User: I want to learn what a nanobody needs in order to sit well on an archaeal peroxiredoxin. The chain I have may be only one domain of it.
Target: MEKLGIFVTTDKYFDHVVELAKSAKRANKEVEVFLTAQGVLNVKNPRFKELLDVANVSLCEVGYKRYVGEGLDKLEKEESPVEGLTYKDFATQGKNAEILTEVDRYVVF
Starting nanobody: EVQLVESGGGLVQAGESLRLSCAASGSVSIDNLVGWYRQPPGKQREGVAAIFPFGLIWYAESVKGRFAISKANAKNTVYLQMNSLRPEDTAVYYCKVTTVEGSYWGQGTQVTVSS

Co-folded model of the target and the binder:
Amino acid sequence: MEKLGIFVTTDKYFDHVVELAKSAKRANKEVEVFLTAQGVLNVKNPRFKELLDVANVSLCEVGYKRYVGEGLDKLEKEESPVEGLTYKDFATQGKNAEILTEVDRYVVF
Amino acid sequence: EVQLVESGGGLVQAGESLRLSCAASGSVSIDNLVGWYRQPPGKQREGVAAIFPFGLIWYAESVKGRFAISKANAKNTVYLQMNSLRPEDTAVYYCKVTTVEGSYWGQGTQVTVSS
């Protein structure tokens, strides 16, 4: 199955991110979304749950602490402060980033 | 068209160092998702290190602290510095460049680490 990486670096254009992910899913692509830098702010977007329906989503923990900064007590307990994500989705290194190295093509927002 | 040419492999003893180079030519730029992968004897190819287009650098846990990925944009070349080599690092090493249009692989260079 072809893998598409969607790397989101900004809190702009999230409607485009969601529509691209939906289109790729309809085309039988595996969609890997990584939120980094200000892109982590998109976890607060009303459409975030739509993205979770069609893509595997992970994010930069450092960026989350810097730009969102909510529910950090949960992160300290190795729990997710974001509904629909697990603690392992907050890793910038290791297994989540390894999956991102195996995408067949990518786009950056 | 696009060619990725790895070099710098060879036979070394445990504890020694090697530096791999991957020169990209044609229309593909290393200002993309670039990485090093390896295929140990009788095993599947696995990721070793990568540089993402947004600047993040990733290392496999087994090489972290021993290997360093870098690139020289002026030479359109990606490097892998491999220090403190171990017999289990023995593999064919490949570079890969992933673009918005698809992925390109080099031909591979053999690294053999004897004890």
How does the starting design sit?

Expert: Everything here, structures and binding effects alike, is computed rather than measured. Residues are numbered sequentially along each chain. In the modelled pose, the binder's CDR2 covers a greasy patch: Phe54 lies against the target's Phe7, Phe34 and Thr36, Leu56 against Phe34, and Pro53 against Phe7, Tyr106 and Val108. Phe52 and Trp58 rest on the target's helix around Thr101, and Trp58 also hydrogen-bonds to the backbone of Gly94. CDR3 runs beside target residues 103 to 106, and Asn32 in CDR1 hydrogen-bonds to Tyr106. This is the first template.

User: Trial 1 is Thr98Tyr, in CDR3. What does Thr98 do, and what follows?

Expert: Thr98 packs against the target's Val103, Asp104 and Arg105. The substitution ranks far worse, so the template stays. The model finds no reliable placement for Tyr98; a likely reason is that a large aromatic ring is too big for a spot that holds a small side chain.

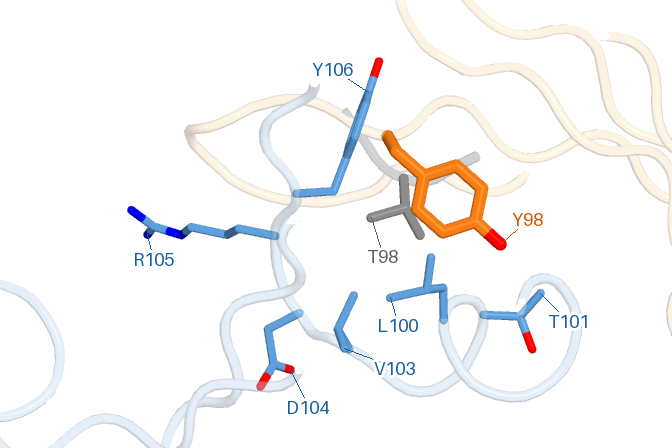
Thr98Tyr, with the old side chain in gray, the new one in orange and target residues including Val103, Asp104 and Arg105 in blue. Here and below, any dashes link polar atoms that lie close in one sampled model; the discussion ignores those that don't recur across predictions.

User: Trial 2 combines Asp31Thr, Phe52Met, Trp58Arg and Ser103Gly.

Expert: Asp31 only grazes the target's Tyr106. Phe52 packs on Leu100 and Thr101, Trp58 holds Gly94 and the helix, and the Ser103 side chain hydrogen-bonds to the backbone of Asp104. Together the substitutions are predicted to be severely damaging, and the template is unchanged. The pose is too uncertain to read contacts from. Losing two aromatic side chains and a hydroxyl may contribute, but the trial can't separate them.

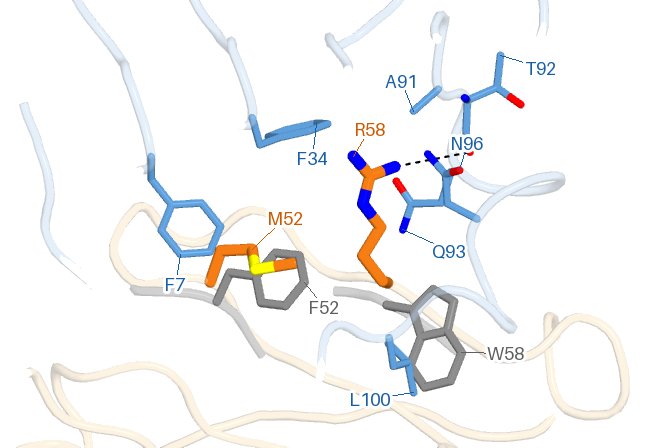
Trp58Arg and Phe52Met, shown with target residues including Phe7, Phe34, Gln93 and Leu100.

User: Trial 3 pairs Leu33Tyr in CDR1 with Leu56Phe in CDR2.

Expert: Leu33 lightly touches the target's Leu100, Thr101, Val103 and Tyr106, while Leu56 packs on Phe34. The pair is expected to reduce affinity greatly, so the template stands. No trustworthy interface emerges. Both new side chains are larger, so crowding is plausible, though either one could be responsible.

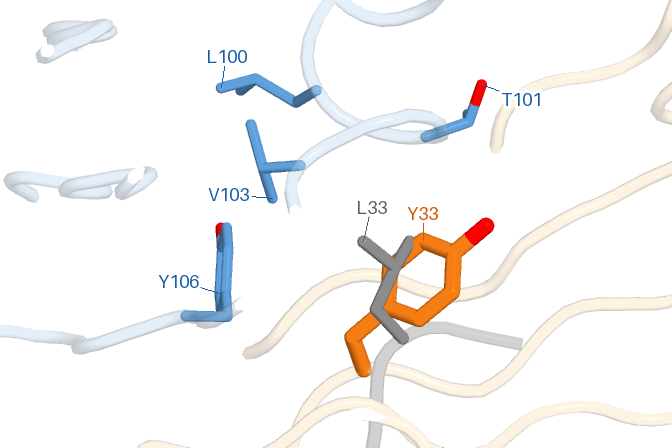
Leu33Tyr beside the target's Leu100, Thr101, Val103 and Tyr106.

User: Trial 4 brings Pro53Ile, Leu56Glu, Thr98Ile and Ser103Asn.

Expert: In the template, Pro53 and Leu56 cover the greasy patch, Thr98 packs on Val103, Asp104 and Arg105, and Ser103 bonds to the backbone of Asp104. This set ranks far lower and is not kept. Its binding position can't be modelled with confidence. Placing a charged Glu near the target's Phe34 is one likely problem, but the four changes are not tested separately.

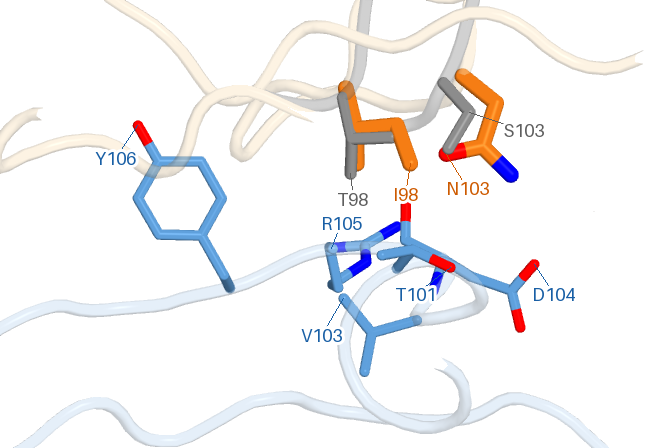
Thr98Ile and Ser103Asn, laid onto the earlier design's pose near the target's Val103, Asp104, Arg105 and Tyr106.

User: Trial 5 is a single substitution, Phe54Ser.

Expert: Phe54 packs on the target's Phe7, Phe34 and Thr36. Ser54 ranks worse, and the template remains. It keeps only Phe7. Elsewhere, Leu33 and Phe52 gain contact with Tyr106, and Phe52 with Ala97, while Asn32 loses its hydrogen bond to Tyr106, and Ala50 and Val100 lose their packing. The likely reason is that a small polar side chain covers the greasy patch poorly.

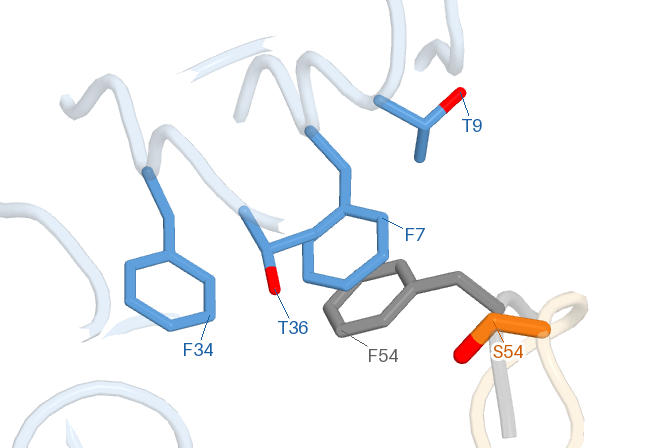
Phe54Ser beside the target's Phe7, Thr9, Phe34 and Thr36.

User: Trial 6 tries Phe54Ala at the same place.

Expert: The same three contacts of Phe54 are at stake. Ala54 is expected to hurt binding badly, so the template still has Phe54. The new side chain makes no steady contact with the target. Ala is nonpolar but probably too short to reach the patch.

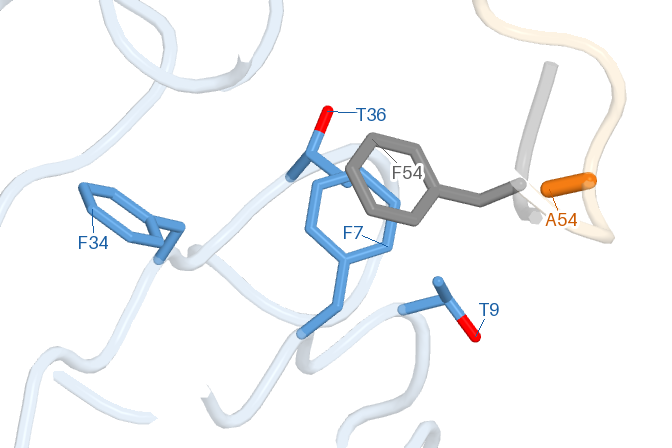
Phe54Ala beside the target's Phe7, Thr9, Phe34 and Thr36.

User: Trial 7 joins Pro53Lys with Gly102Glu.

Expert: Pro53 packs on the target's Phe7, Tyr106 and Val108; Gly102 just brushes Asp104 and Arg105. The pair ranks far worse, leaving the template as it was. The model does not settle on a dependable pose. A charged Lys suits a greasy surface poorly, and Glu adds negative charge near Asp104, but the blame can't be divided.

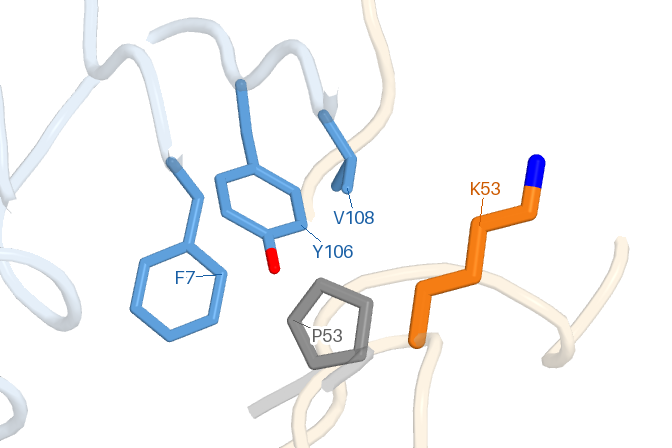
Pro53Lys beside the target's Phe7, Tyr106 and Val108.

User: Trial 8 returns to position 54 with Phe54Pro.

Expert: Phe54 still touches Phe7, Phe34 and Thr36 in the template. Pro54 ranks better and becomes the new template. It packs on Phe7 and Thr9, giving up Phe34 and Thr36. The shifts elsewhere match those seen with Ser54, so they don't explain the difference. Pro may do better because it offers more nonpolar surface than Ser or Ala.

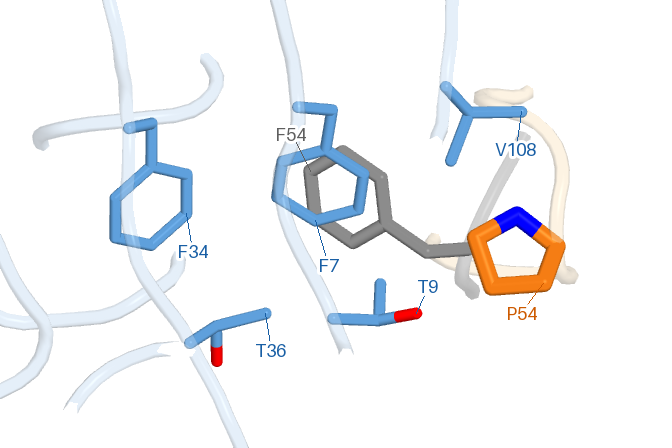
Phe54Pro beside the target's Phe7, Thr9, Phe34, Thr36 and Val108.

User: Trial 9 puts Glu101Asp on the Pro54 template.

Expert: Glu101 forms a hydrogen bond to the target's Arg105 through its own backbone. The substitution is predicted to be tolerated, ranking about level, and is not carried forward. Asp101 keeps the same bond. That fits a contact that doesn't depend on the side chain, and the negative charge is preserved too.

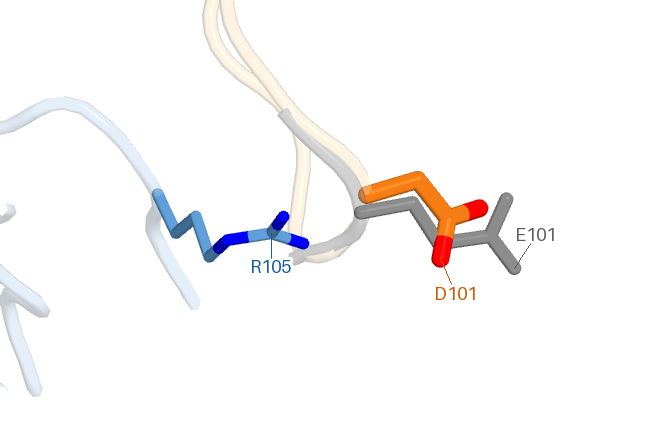
Glu101Asp beside the target's Arg105.

User: Trial 10 groups Ile30Val, Pro54Phe, Val100Thr and Ser103Thr.

Expert: Ile30 has no steady target contact, and Pro54 packs on Phe7 and Thr9. Val100 makes backbone hydrogen bonds to Arg105 and Tyr106 and packs on Val107. Ser103 bonds to Asp104 through both side chain and backbone. The group is predicted to be advantageous, and all four changes enter the template. Phe54 again reaches Phe7, Phe34 and Thr36, Thr100 packs on Tyr106, and Thr103 keeps its side-chain bond to the backbone of Asp104. Asn32 also regains its hydrogen bond to Tyr106, although some backbone bonds disappear. Restored aromatic cover may help, but no single change earns the credit.

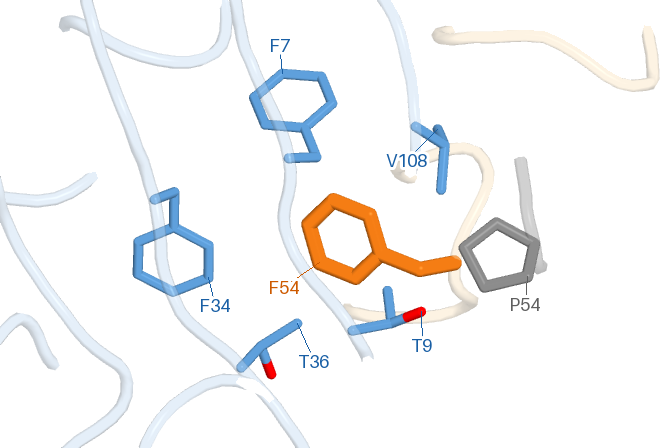
Pro54Phe beside the target's Phe7, Thr9, Phe34, Thr36 and Val108.

User: Trial 11 is Thr99Gln.

Expert: Thr99 pairs backbone to backbone with the target's Tyr106. Gln99 is expected to reduce affinity, so the template keeps Thr99. That pairing is gone, leaving only slight contact with Asp104, Arg105 and Tyr106, and Leu33 loses its packing on Tyr106. The longer side chain may disturb how the loop lies.

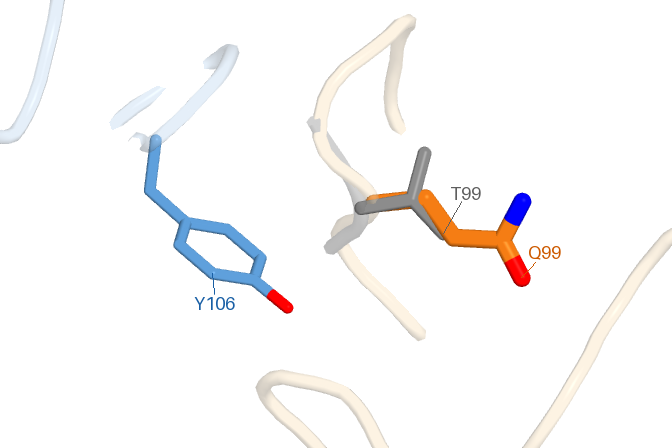
Thr99Gln beside the target's Tyr106.

User: Trial 12 combines Asn32Ile, Leu56Ser, Trp58Arg and Thr100Asp.

Expert: Asn32 hydrogen-bonds to and packs on Tyr106, where Thr100 also packs. Leu56 covers Phe34, and Trp58 holds Gly94 and packs along the helix. The combination ranks far lower, and the template is retained. No firm pose remains to interpret. Polar or charged groups replace nonpolar cover at 56 and 58, a plausible but unisolated cause.

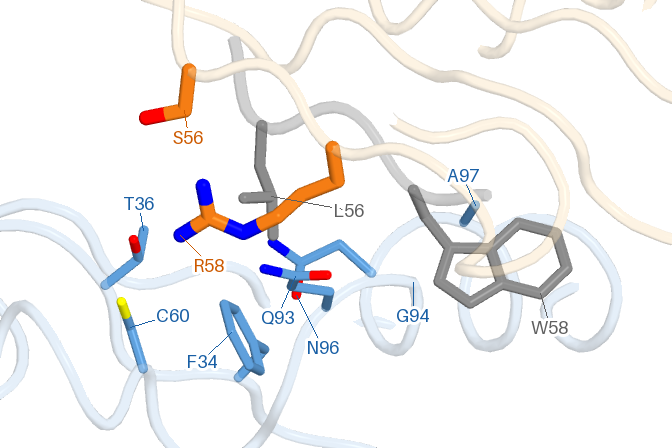
Trp58Arg and Leu56Ser, shown with target residues including Phe34, Gln93, Gly94 and Ala97.

User: Trial 13 has Phe54Trp, Tyr59His, Thr98Leu and Thr103Asp.

Expert: Phe54 and Thr98 have their familiar packing, Tyr59 has no steady target contact, and Thr103 bonds to the backbone of Asp104. Together these substitutions are predicted to be highly damaging, so none is adopted. The modelled interface is not dependable. Asp103 would put negative charge beside the target's Asp104, which may be part of the trouble.

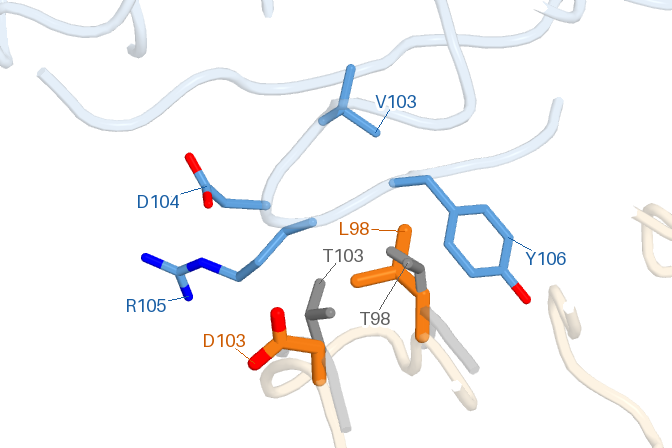
Thr98Leu and Thr103Asp beside the target's Val103, Asp104, Arg105 and Tyr106.

User: Trial 14 pairs Asp31Asn with Leu56Met.

Expert: Asp31 sits at the fringe of Tyr106, and Leu56 packs on Phe34. The pair is expected to enhance affinity and joins the template. Yet Asn31 still only skims Tyr106, and Met56 still packs on Phe34. These contacts don't explain the gain, nor do they show which substitution matters. Met at least preserves nonpolar cover.

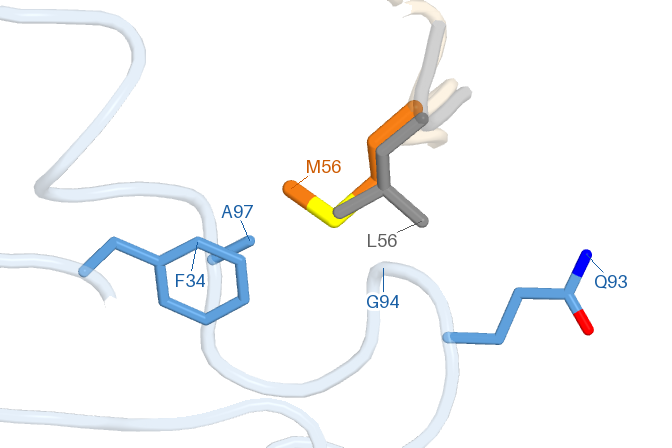
Leu56Met beside the target's Phe34, Gln93, Gly94 and Ala97.

User: Trial 15 repeats Thr98Tyr on this newer template.

Expert: Thr98 still packs on Val103, Asp104 and Arg105. Tyr98 again ranks far worse, and the template keeps Thr98. As before, no placement can be trusted. The changed surroundings don't rescue it, which is consistent with Tyr being too bulky here.

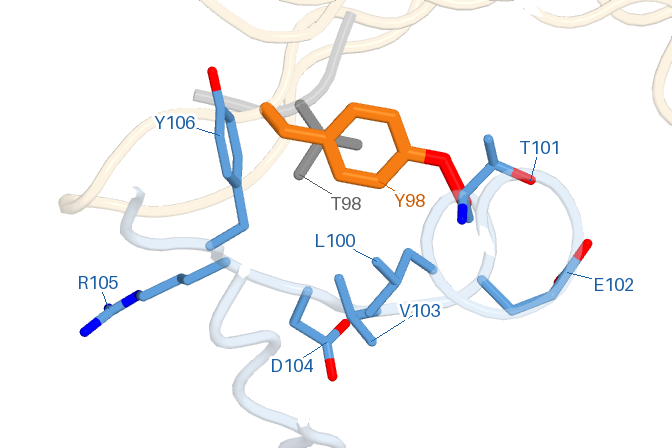
Thr98Tyr on the newer template, beside target residues including Thr101, Val103, Asp104 and Arg105.

User: Trial 16 gathers Phe52His, Pro53Glu, Phe54Ala and Glu101Asp.

Expert: Phe52 now packs on Phe7, Leu100 and Thr101. Pro53 and Phe54 cover the greasy patch, and Glu101 barely meets Arg105. The set is expected to hurt binding severely, so the template is untouched. The model offers no clear pose. Three neighbouring nonpolar side chains are replaced by smaller or more polar ones, a likely but shared cause.

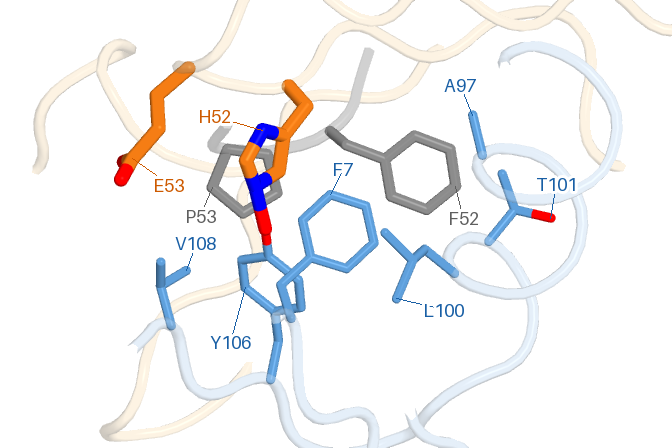
Phe52His and Pro53Glu, shown with target residues including Phe7, Leu100, Tyr106 and Val108.

User: Trial 17 is Phe52Leu alone.

Expert: Phe52 has those same contacts with Phe7, Leu100 and Thr101. Leu52 ranks worse and is not accepted. It keeps Leu100 and Thr101 but loses Phe7. Around it, Tyr37 trades a hydrogen bond to Thr101 for one to Glu102, and packing shifts at Leu33, Pro53 and Phe54. Leu is nonpolar but lacks the aromatic ring, which probably reduces cover over Phe7.

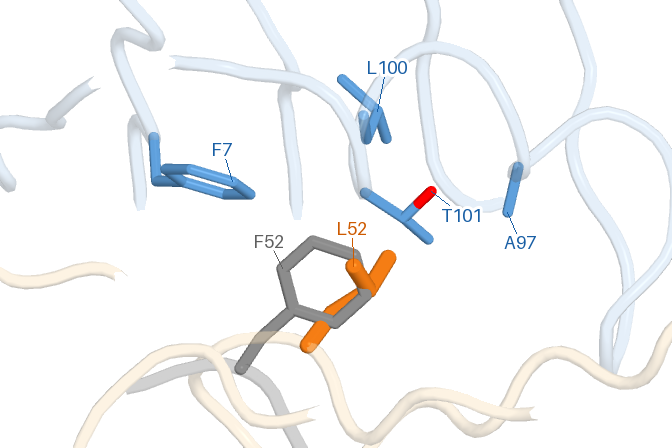
Phe52Leu beside the target's Phe7, Ala97, Leu100 and Thr101.

User: Which design stands at the end?

Expert: The template from trial 14 is the overall best, and it ranks far better than the start. It carries Ile30Val, Asp31Asn, Leu56Met, Val100Thr and Ser103Thr, with Phe54 back in place. Its interface is modelled with confidence, though whether it really binds is unknown.
Final nanobody: EVQLVESGGGLVQAGESLRLSCAASGSVSVNNLVGWYRQPPGKQREGVAAIFPFGMIWYAESVKGRFAISKANAKNTVYLQMNSLRPEDTAVYYCKVTTTEGTYWGQGTQVTVSS

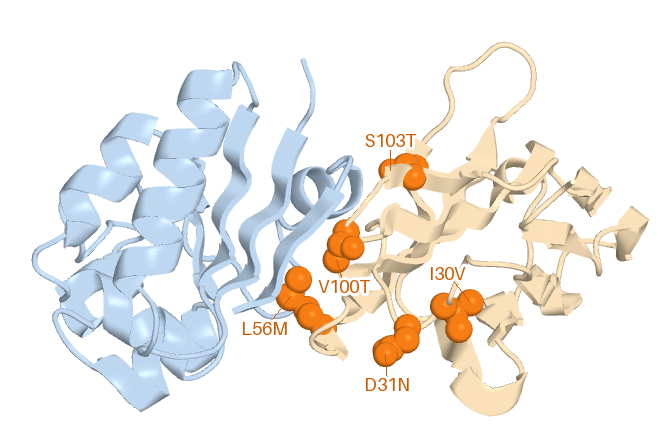
The whole final complex, with the target in pale blue, the binder in pale orange and the side chains that differ from the start as orange spheres.

User: So what does this target want from a binder?

Expert: The predictions favor a nonpolar CDR2 over the target's Phe7 and Phe34. At 54, Phe serves well and Pro is acceptable, while Ser and Ala are too small or too polar. At 52, Phe is preferred to Leu. Position 56 favors Leu or Met; Glu, Ser and Phe appear only in failed groups. Keeping Pro53 and Trp58 is the safer choice, since every group that replaces them fails, though neither is tested alone.

In CDR3, position 98 favors a small Thr and clearly disfavors Tyr; Ile and Leu fail only in company. Thr99 is preferred to Gln. A hydroxyl at 103, from Ser or Thr, suits the backbone of Asp104, whereas Gly, Asn and Asp occur only in failed groups. Position 101 tolerates Glu or Asp. Above all, the predictions advise against putting charge on the greasy patch or bulk at position 98.